# Designing a minibinder for an archaeal AsnC-type protein

The target is an archaeal protein containing an AsnC-type helix-turn-helix domain. Its binding site lies toward the C-terminus, where a helix runs beside a β-strand.

Target sequence: MKGFLDERDAAILTALKRDGRASTADIARKTRLPRVTVHDRIKKMRERGVIRGFTALEDYKKTGLPVTAFVFASYAQGQGVSQRKAALNASKVEGVCEAHLVSGEWDLLLKVRGASMEAIGSLVIDRLRAVPGIAKTLTVACFDTVNEEF

Starting binder, 68 residues in three helices: SEELRALVREFIRVARENANIVFSEELVLKLLDQQPNEEAALAYIRKMIRWFERRGREERRRRRRRRS

On the target, the helical part of the site runs from Met117 to Arg129, and the strand runs from Thr137 to Ala141, with Phe143 just beyond. All structures are computed, and each edit's effect is judged from interface scores rather than by experiment. Every variant is built on the running best and compared with it.

## The helical contacts

The first edit is Arg55→Met in binder helix 3, where the arginine forms a salt bridge with target Asp126. The variant scores below the starting design. Methionine rests against target Ile125, but this greasy contact probably cannot repay the lost charge pair.

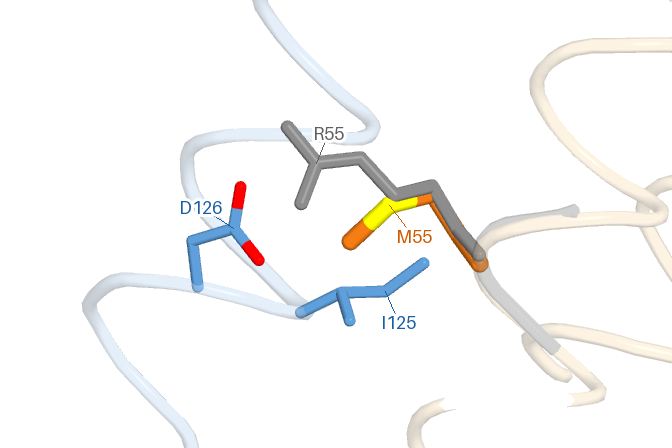
Arg55→Met near target Ile125 and Asp126, with the old side chain gray, the new one orange and target residues blue. Here and below, any dashes link polar atoms that lie close in one sampled model; the description keeps to bonds found in a majority of the models.

Next come Phe11→Leu in helix 1 and Leu27→Met in helix 2. The original side chains lie against target Met117 and Phe143, respectively. Together the edits score far below the running best, and no reliable bound arrangement is predicted. Reshaping two hydrophobic contacts may unsettle the fit, though their effects cannot be separated.

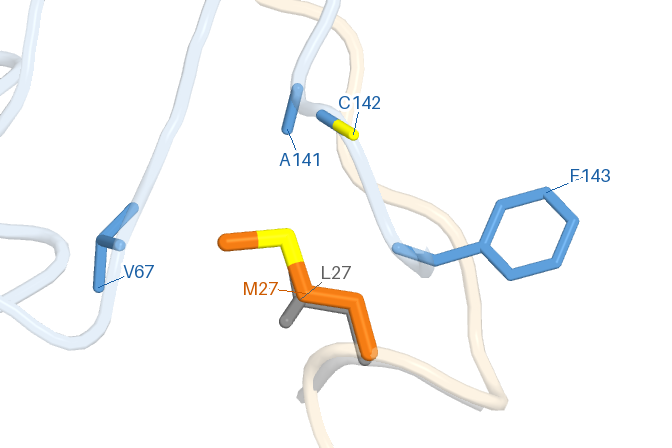
Leu27→Met near target Val67, Ala141, Cys142 and Phe143.

Trp51→Lys replaces a helix 3 ring that hydrogen-bonds to target Glu118 and covers Glu118, Gly121, Ser122 and Ile125. This variant scores about level with the running best and is not kept. Lysine makes a salt bridge with Glu118, as does binder Arg55, perhaps offsetting the reduced packing here and at target Phe143.

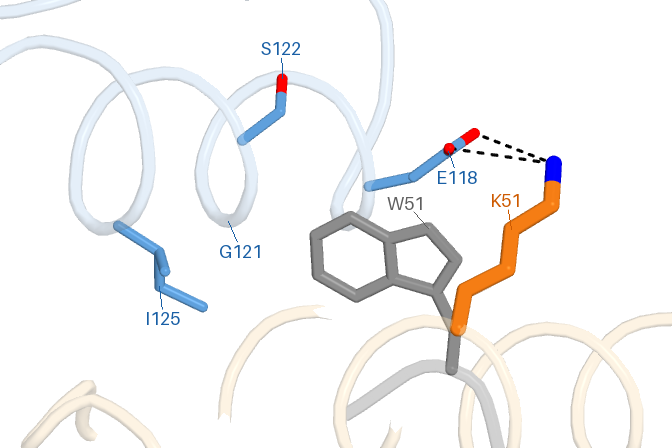
Trp51→Lys beside target Glu118, Gly121, Ser122 and Ile125.

## The strand edge and its surroundings

Val22→Ile is paired with Met48→Gln. Val22, in the loop after helix 1, touches target Val140 and makes backbone hydrogen bonds with Thr139 and Ala141; Met48, in helix 3, leans on target Glu118. The pair scores above the starting design and becomes the running best. Isoleucine keeps the backbone bonds and also reaches target Leu138, while glutamine hydrogen-bonds to the side chain and backbone of Glu118. Either the fuller packing or the polar match could be responsible.

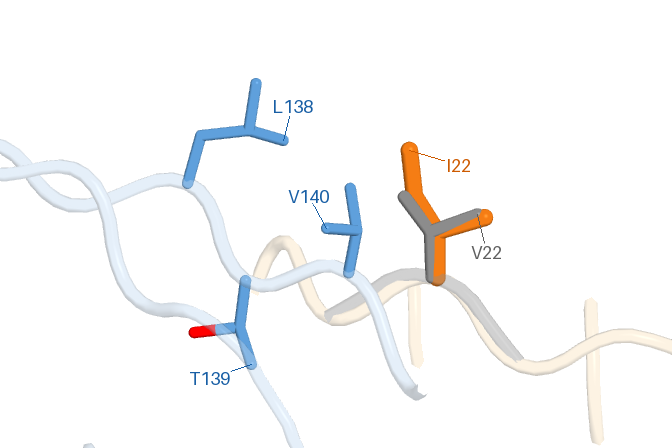
Val22→Ile against target Leu138, Thr139 and Val140.

Ile21→Arg and Val28→Thr alter a loop residue touching target Val124 and Thr139 and a helix 2 residue touching target Met117. The result falls far below the running best, with no dependable placement of the binder. Both edits bring polar groups to hydrophobic contacts, where shedding water is likely to be costly.

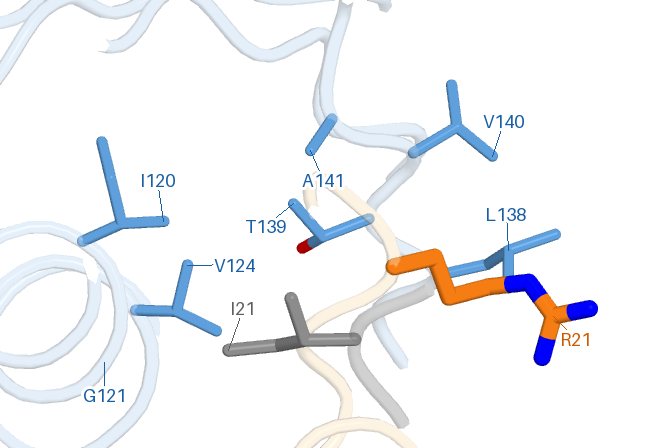
Ile21→Arg, overlaid on the earlier design's pose, near target Ile120, Val124 and Thr139.

Ile21→Leu revisits that loop position, alongside Glu26→Tyr in helix 2, where glutamate touches target Phe143. The score is far below the running best. Tyrosine still meets Phe143, but leucine exchanges target Val124 for Ile120. The shape of isoleucine may matter as well as its hydrophobicity, although the tyrosine could also contribute.

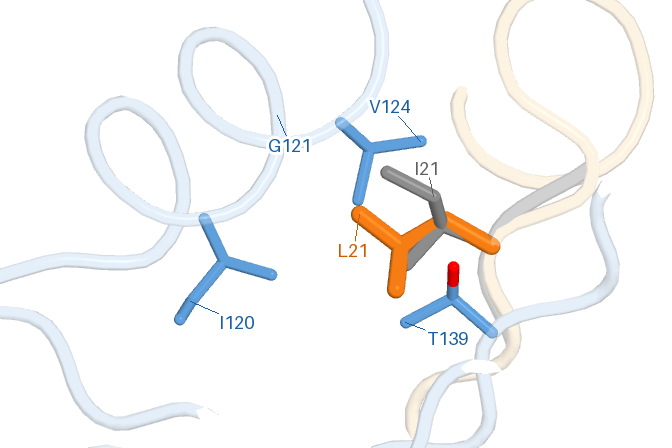
Ile21→Leu among target Ile120, Gly121, Val124 and Thr139.

The following variant combines Ala19→Leu and Trp51→Phe. Ala19, in helix 1, touches target Ile125 and hydrogen-bonds through its backbone to Arg129; Trp51 bonds to target Glu118 and also covers Gly121 and Ser122. It scores below the running best. Leucine adds bulk without new partners, phenylalanine touches only Glu118, and binder Gln48 loses its bond to that residue's backbone. This variant alone cannot show which edit is costly.

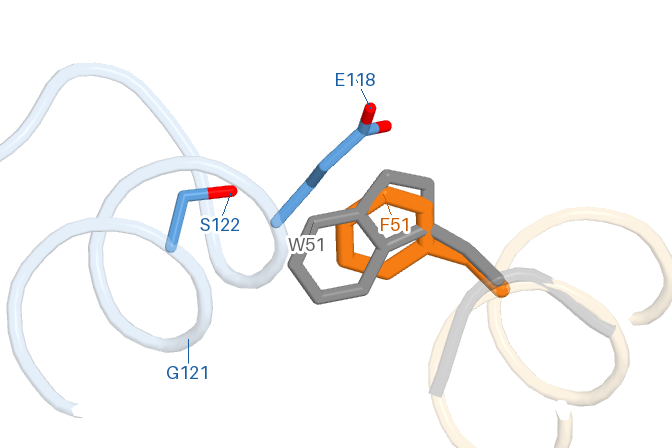
Trp51→Phe near target Glu118, Gly121 and Ser122.

Asn20→Ser and Phe23→Asn both fall in the loop. Asn20 hydrogen-bonds to the target backbone at Thr137 and Thr139 and touches Leu138, while Phe23 sits against target Met117 and Ala141. Scoring far below the running best, the variant has no convincing bound model. Serine may be too short to replace asparagine's side-chain bond, and losing the ring probably leaves hydrophobic surface uncovered.

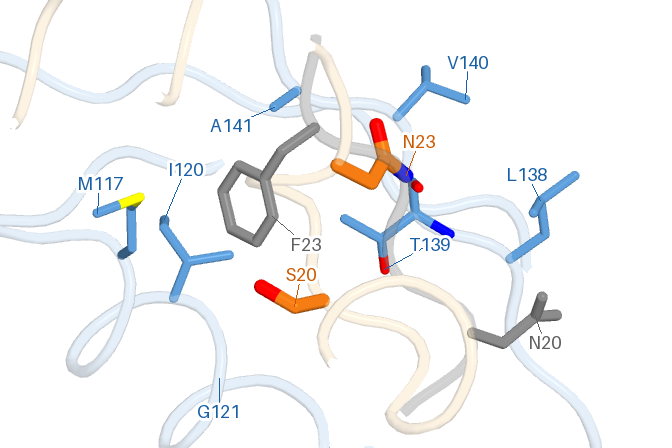
Asn20→Ser and Phe23→Asn, overlaid on the earlier design's pose, near target Met117 and Leu138 to Ala141.

Leu27→Glu changes only the helix 2 leucine that rests on target Phe143. It lands far below the running best. Glutamate still touches the ring, but a carboxylate is probably ill suited to this nonpolar setting. Farther away, binder Glu59 loses its salt bridge with target Arg129, suggesting a wider shift.

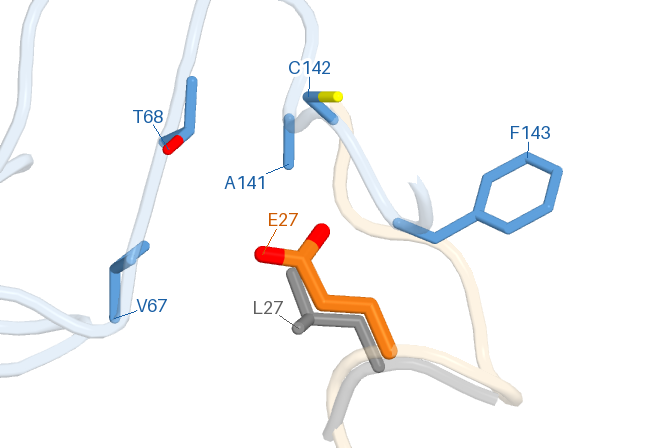
Leu27→Glu near target Val67, Ala141 and Phe143.

Ile21→Tyr and Ile22→His replace neighbors that touch target Val124 and Thr139, and Leu138 and Val140, respectively. This variant scores far below the running best, and its position on the target is uncertain. Isoleucine favors an extended backbone, and two bulkier, more polar rings may disturb the pairing with the target strand.

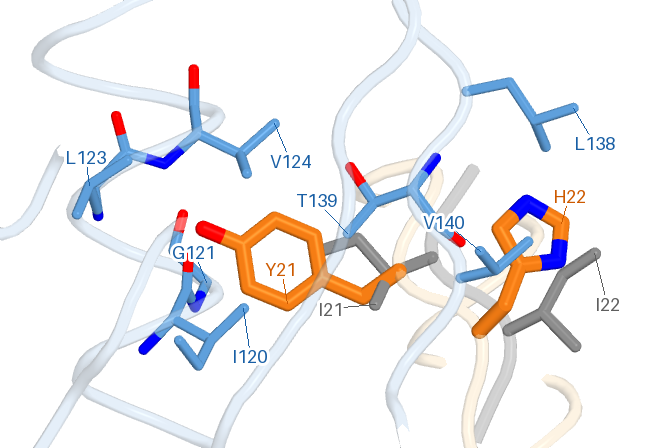
Ile21→Tyr and Ile22→His, overlaid on the earlier design's pose, near target Val124 and Leu138 to Val140.

## Around target Met117 and Glu118

Leu31→Phe comes with Arg55→Lys. Leu31, in helix 2, contacts target Val67 and Met117, while Arg55 now touches target Ile125 as well as pairing with Asp126. The variant scores above the running best, and both edits carry forward. Phenylalanine adds target Ser116 to its contacts, binder Tyr44 comes onto Met117, and lysine preserves the salt bridge. Fuller packing is a plausible explanation, though neither edit is tested alone.

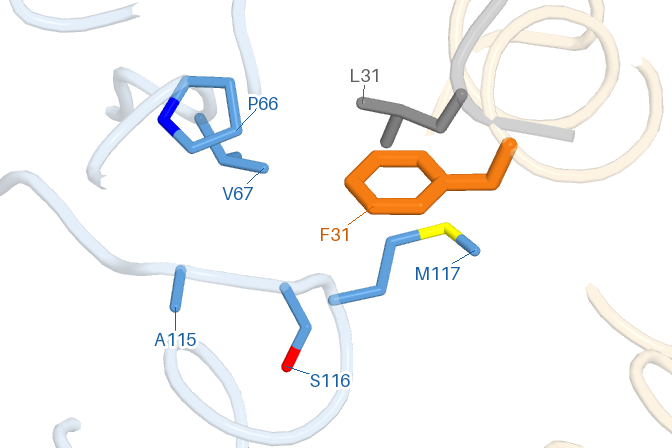
Leu31→Phe near target Val67, Ser116 and Met117.

Ala19→Val and Phe52→His change the alanine beside target Ile125 and a helix 3 ring spanning target Met117, Glu118 and Gly121. They score far below the running best. Valine retains alanine's contacts, but histidine only grazes Met117, and binder Ile21 leaves target Val124. Lost hydrophobic cover may explain this, as may crowding by valine.

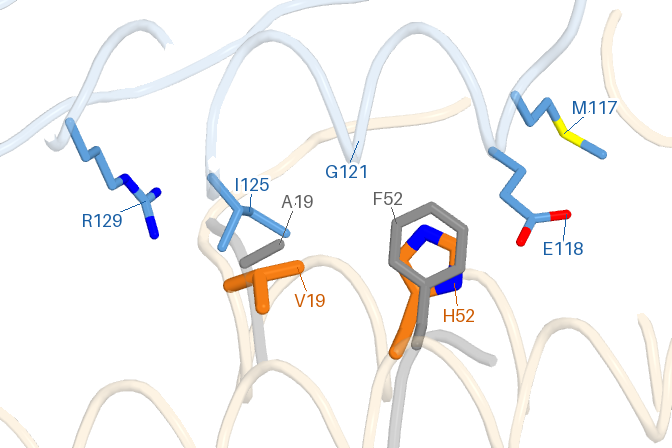
Ala19→Val and Phe52→His near target Met117, Glu118, Gly121, Ile125 and Arg129.

Tyr44→Phe removes the hydroxyl from a helix 3 ring lying on target Met117. The score is essentially unchanged, so tyrosine stays. Phenylalanine makes the same contact, suggesting that the hydroxyl contributes little.

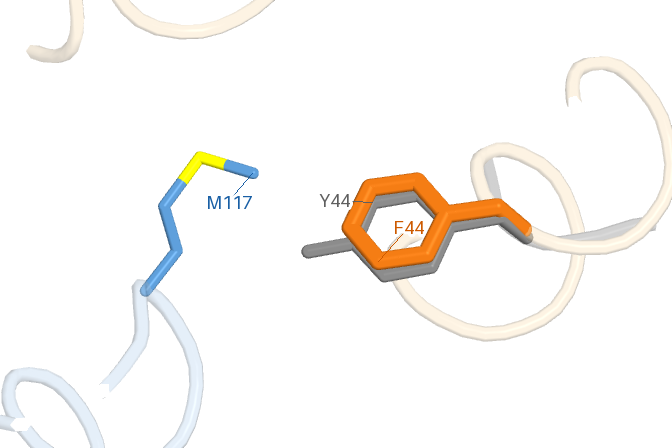
Tyr44→Phe beside target Met117.

Trp51→Phe now appears alone, with the tryptophan still bonding to target Glu118 and touching Gly121 and Ser122. It scores above the running best and is kept. Phenylalanine contacts only Glu118, against which binder Gln48 now also packs; these contacts do not readily explain the gain. The result points to Leu19 as the earlier pair's liability, although the surrounding design has since changed.

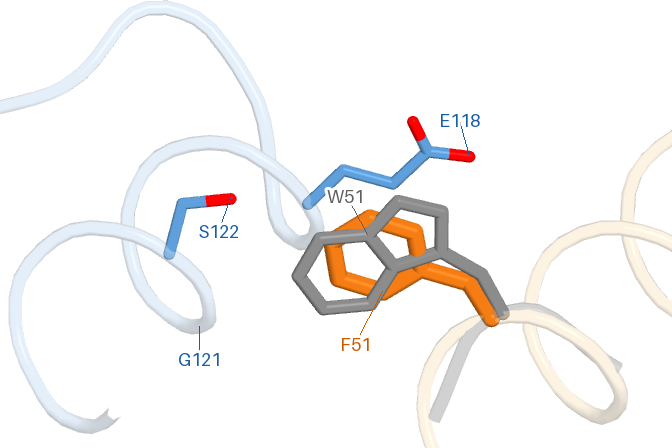
Trp51→Phe beside target Glu118, Gly121 and Ser122.

Ile21→Met and Phe31→Ile replace the loop residue on target Val124 and Thr139 and the ring on target Val67, Ser116 and Met117. The combination scores far below the running best. Methionine trades Val124 for Ile120 and Gly121, much as leucine shifted before, while Ile31 retains only Met117. Both hydrophobic contacts probably fit less well.

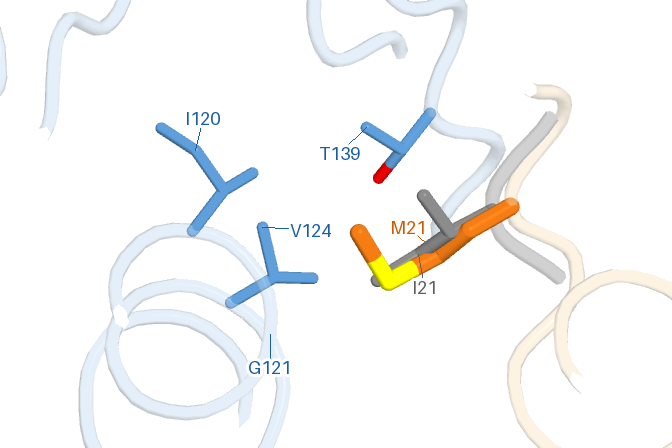
Ile21→Met among target Ile120, Gly121, Val124 and Thr139.

## The periphery

Leu29→Asn in helix 2 joins Ala41→Arg and Gly56→Ala in helix 3. None of the original residues touches the target consistently. The variant scores above the running best, and all three edits are kept. The new residues also lack stable target contacts, although binder Leu27 now reaches target Met117. The cause may be indirect: alanine favors a helix more than glycine does, and polar side chains suit exposed positions.

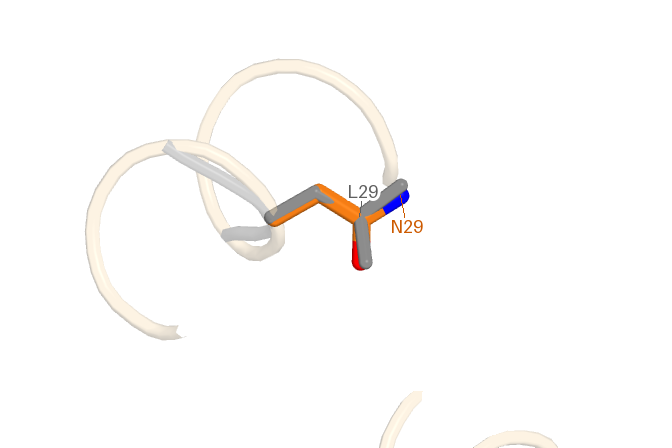
Leu29→Asn, with no target residue close enough to be drawn.

## The whole interface

That last variant is the overall best, scoring far above the start with a confidently predicted interface. It carries Val22→Ile, Leu29→Asn, Leu31→Phe, Ala41→Arg, Met48→Gln, Trp51→Phe, Arg55→Lys and Gly56→Ala.

Final sequence: SEELRALVREFIRVARENANIIFSEELVNKFLDQQPNEEARLAYIRKQIRFFERKAREERRRRRRRRS

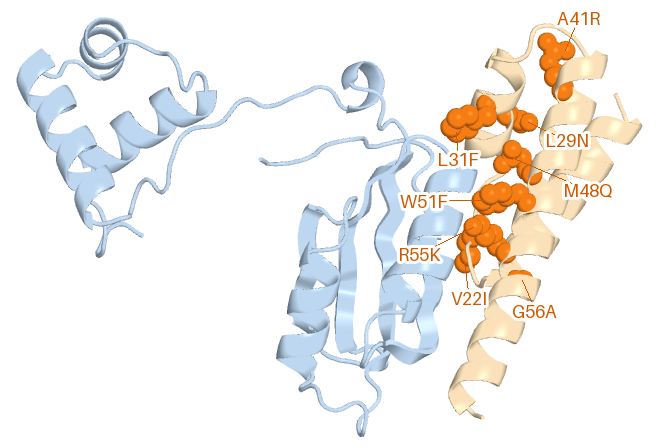
The final complex, with the target pale blue, the binder pale orange and side chains that differ from the start shown as orange spheres.

The predictions favor a binder loop that pairs with the target strand at Thr139 and Ala141, presenting Asn20, Ile21, Ile22 and Phe23. They also favor hydrophobic cover for target Met117, supplied by binder Phe11, Phe23, Leu27, Val28, Phe31, Tyr44 and Phe52, with Leu27 also meeting target Phe143.

Along the target helix, the favored partners are complementary in charge or hydrogen bonding: binder Lys47 and Gln48 for Glu118, Lys55 and Arg62 for Asp126, and Glu59 for Arg129. At binder position 51, phenylalanine is preferred to tryptophan in the later design.

The clearest things to avoid, by these predictions, are a negative charge at binder position 27 and loss of the positive charge at 55. Replacing Ile21, enlarging Ala19 or putting polar residues at 23, 28 or 52 also looks unfavorable, though that evidence comes only from combined edits.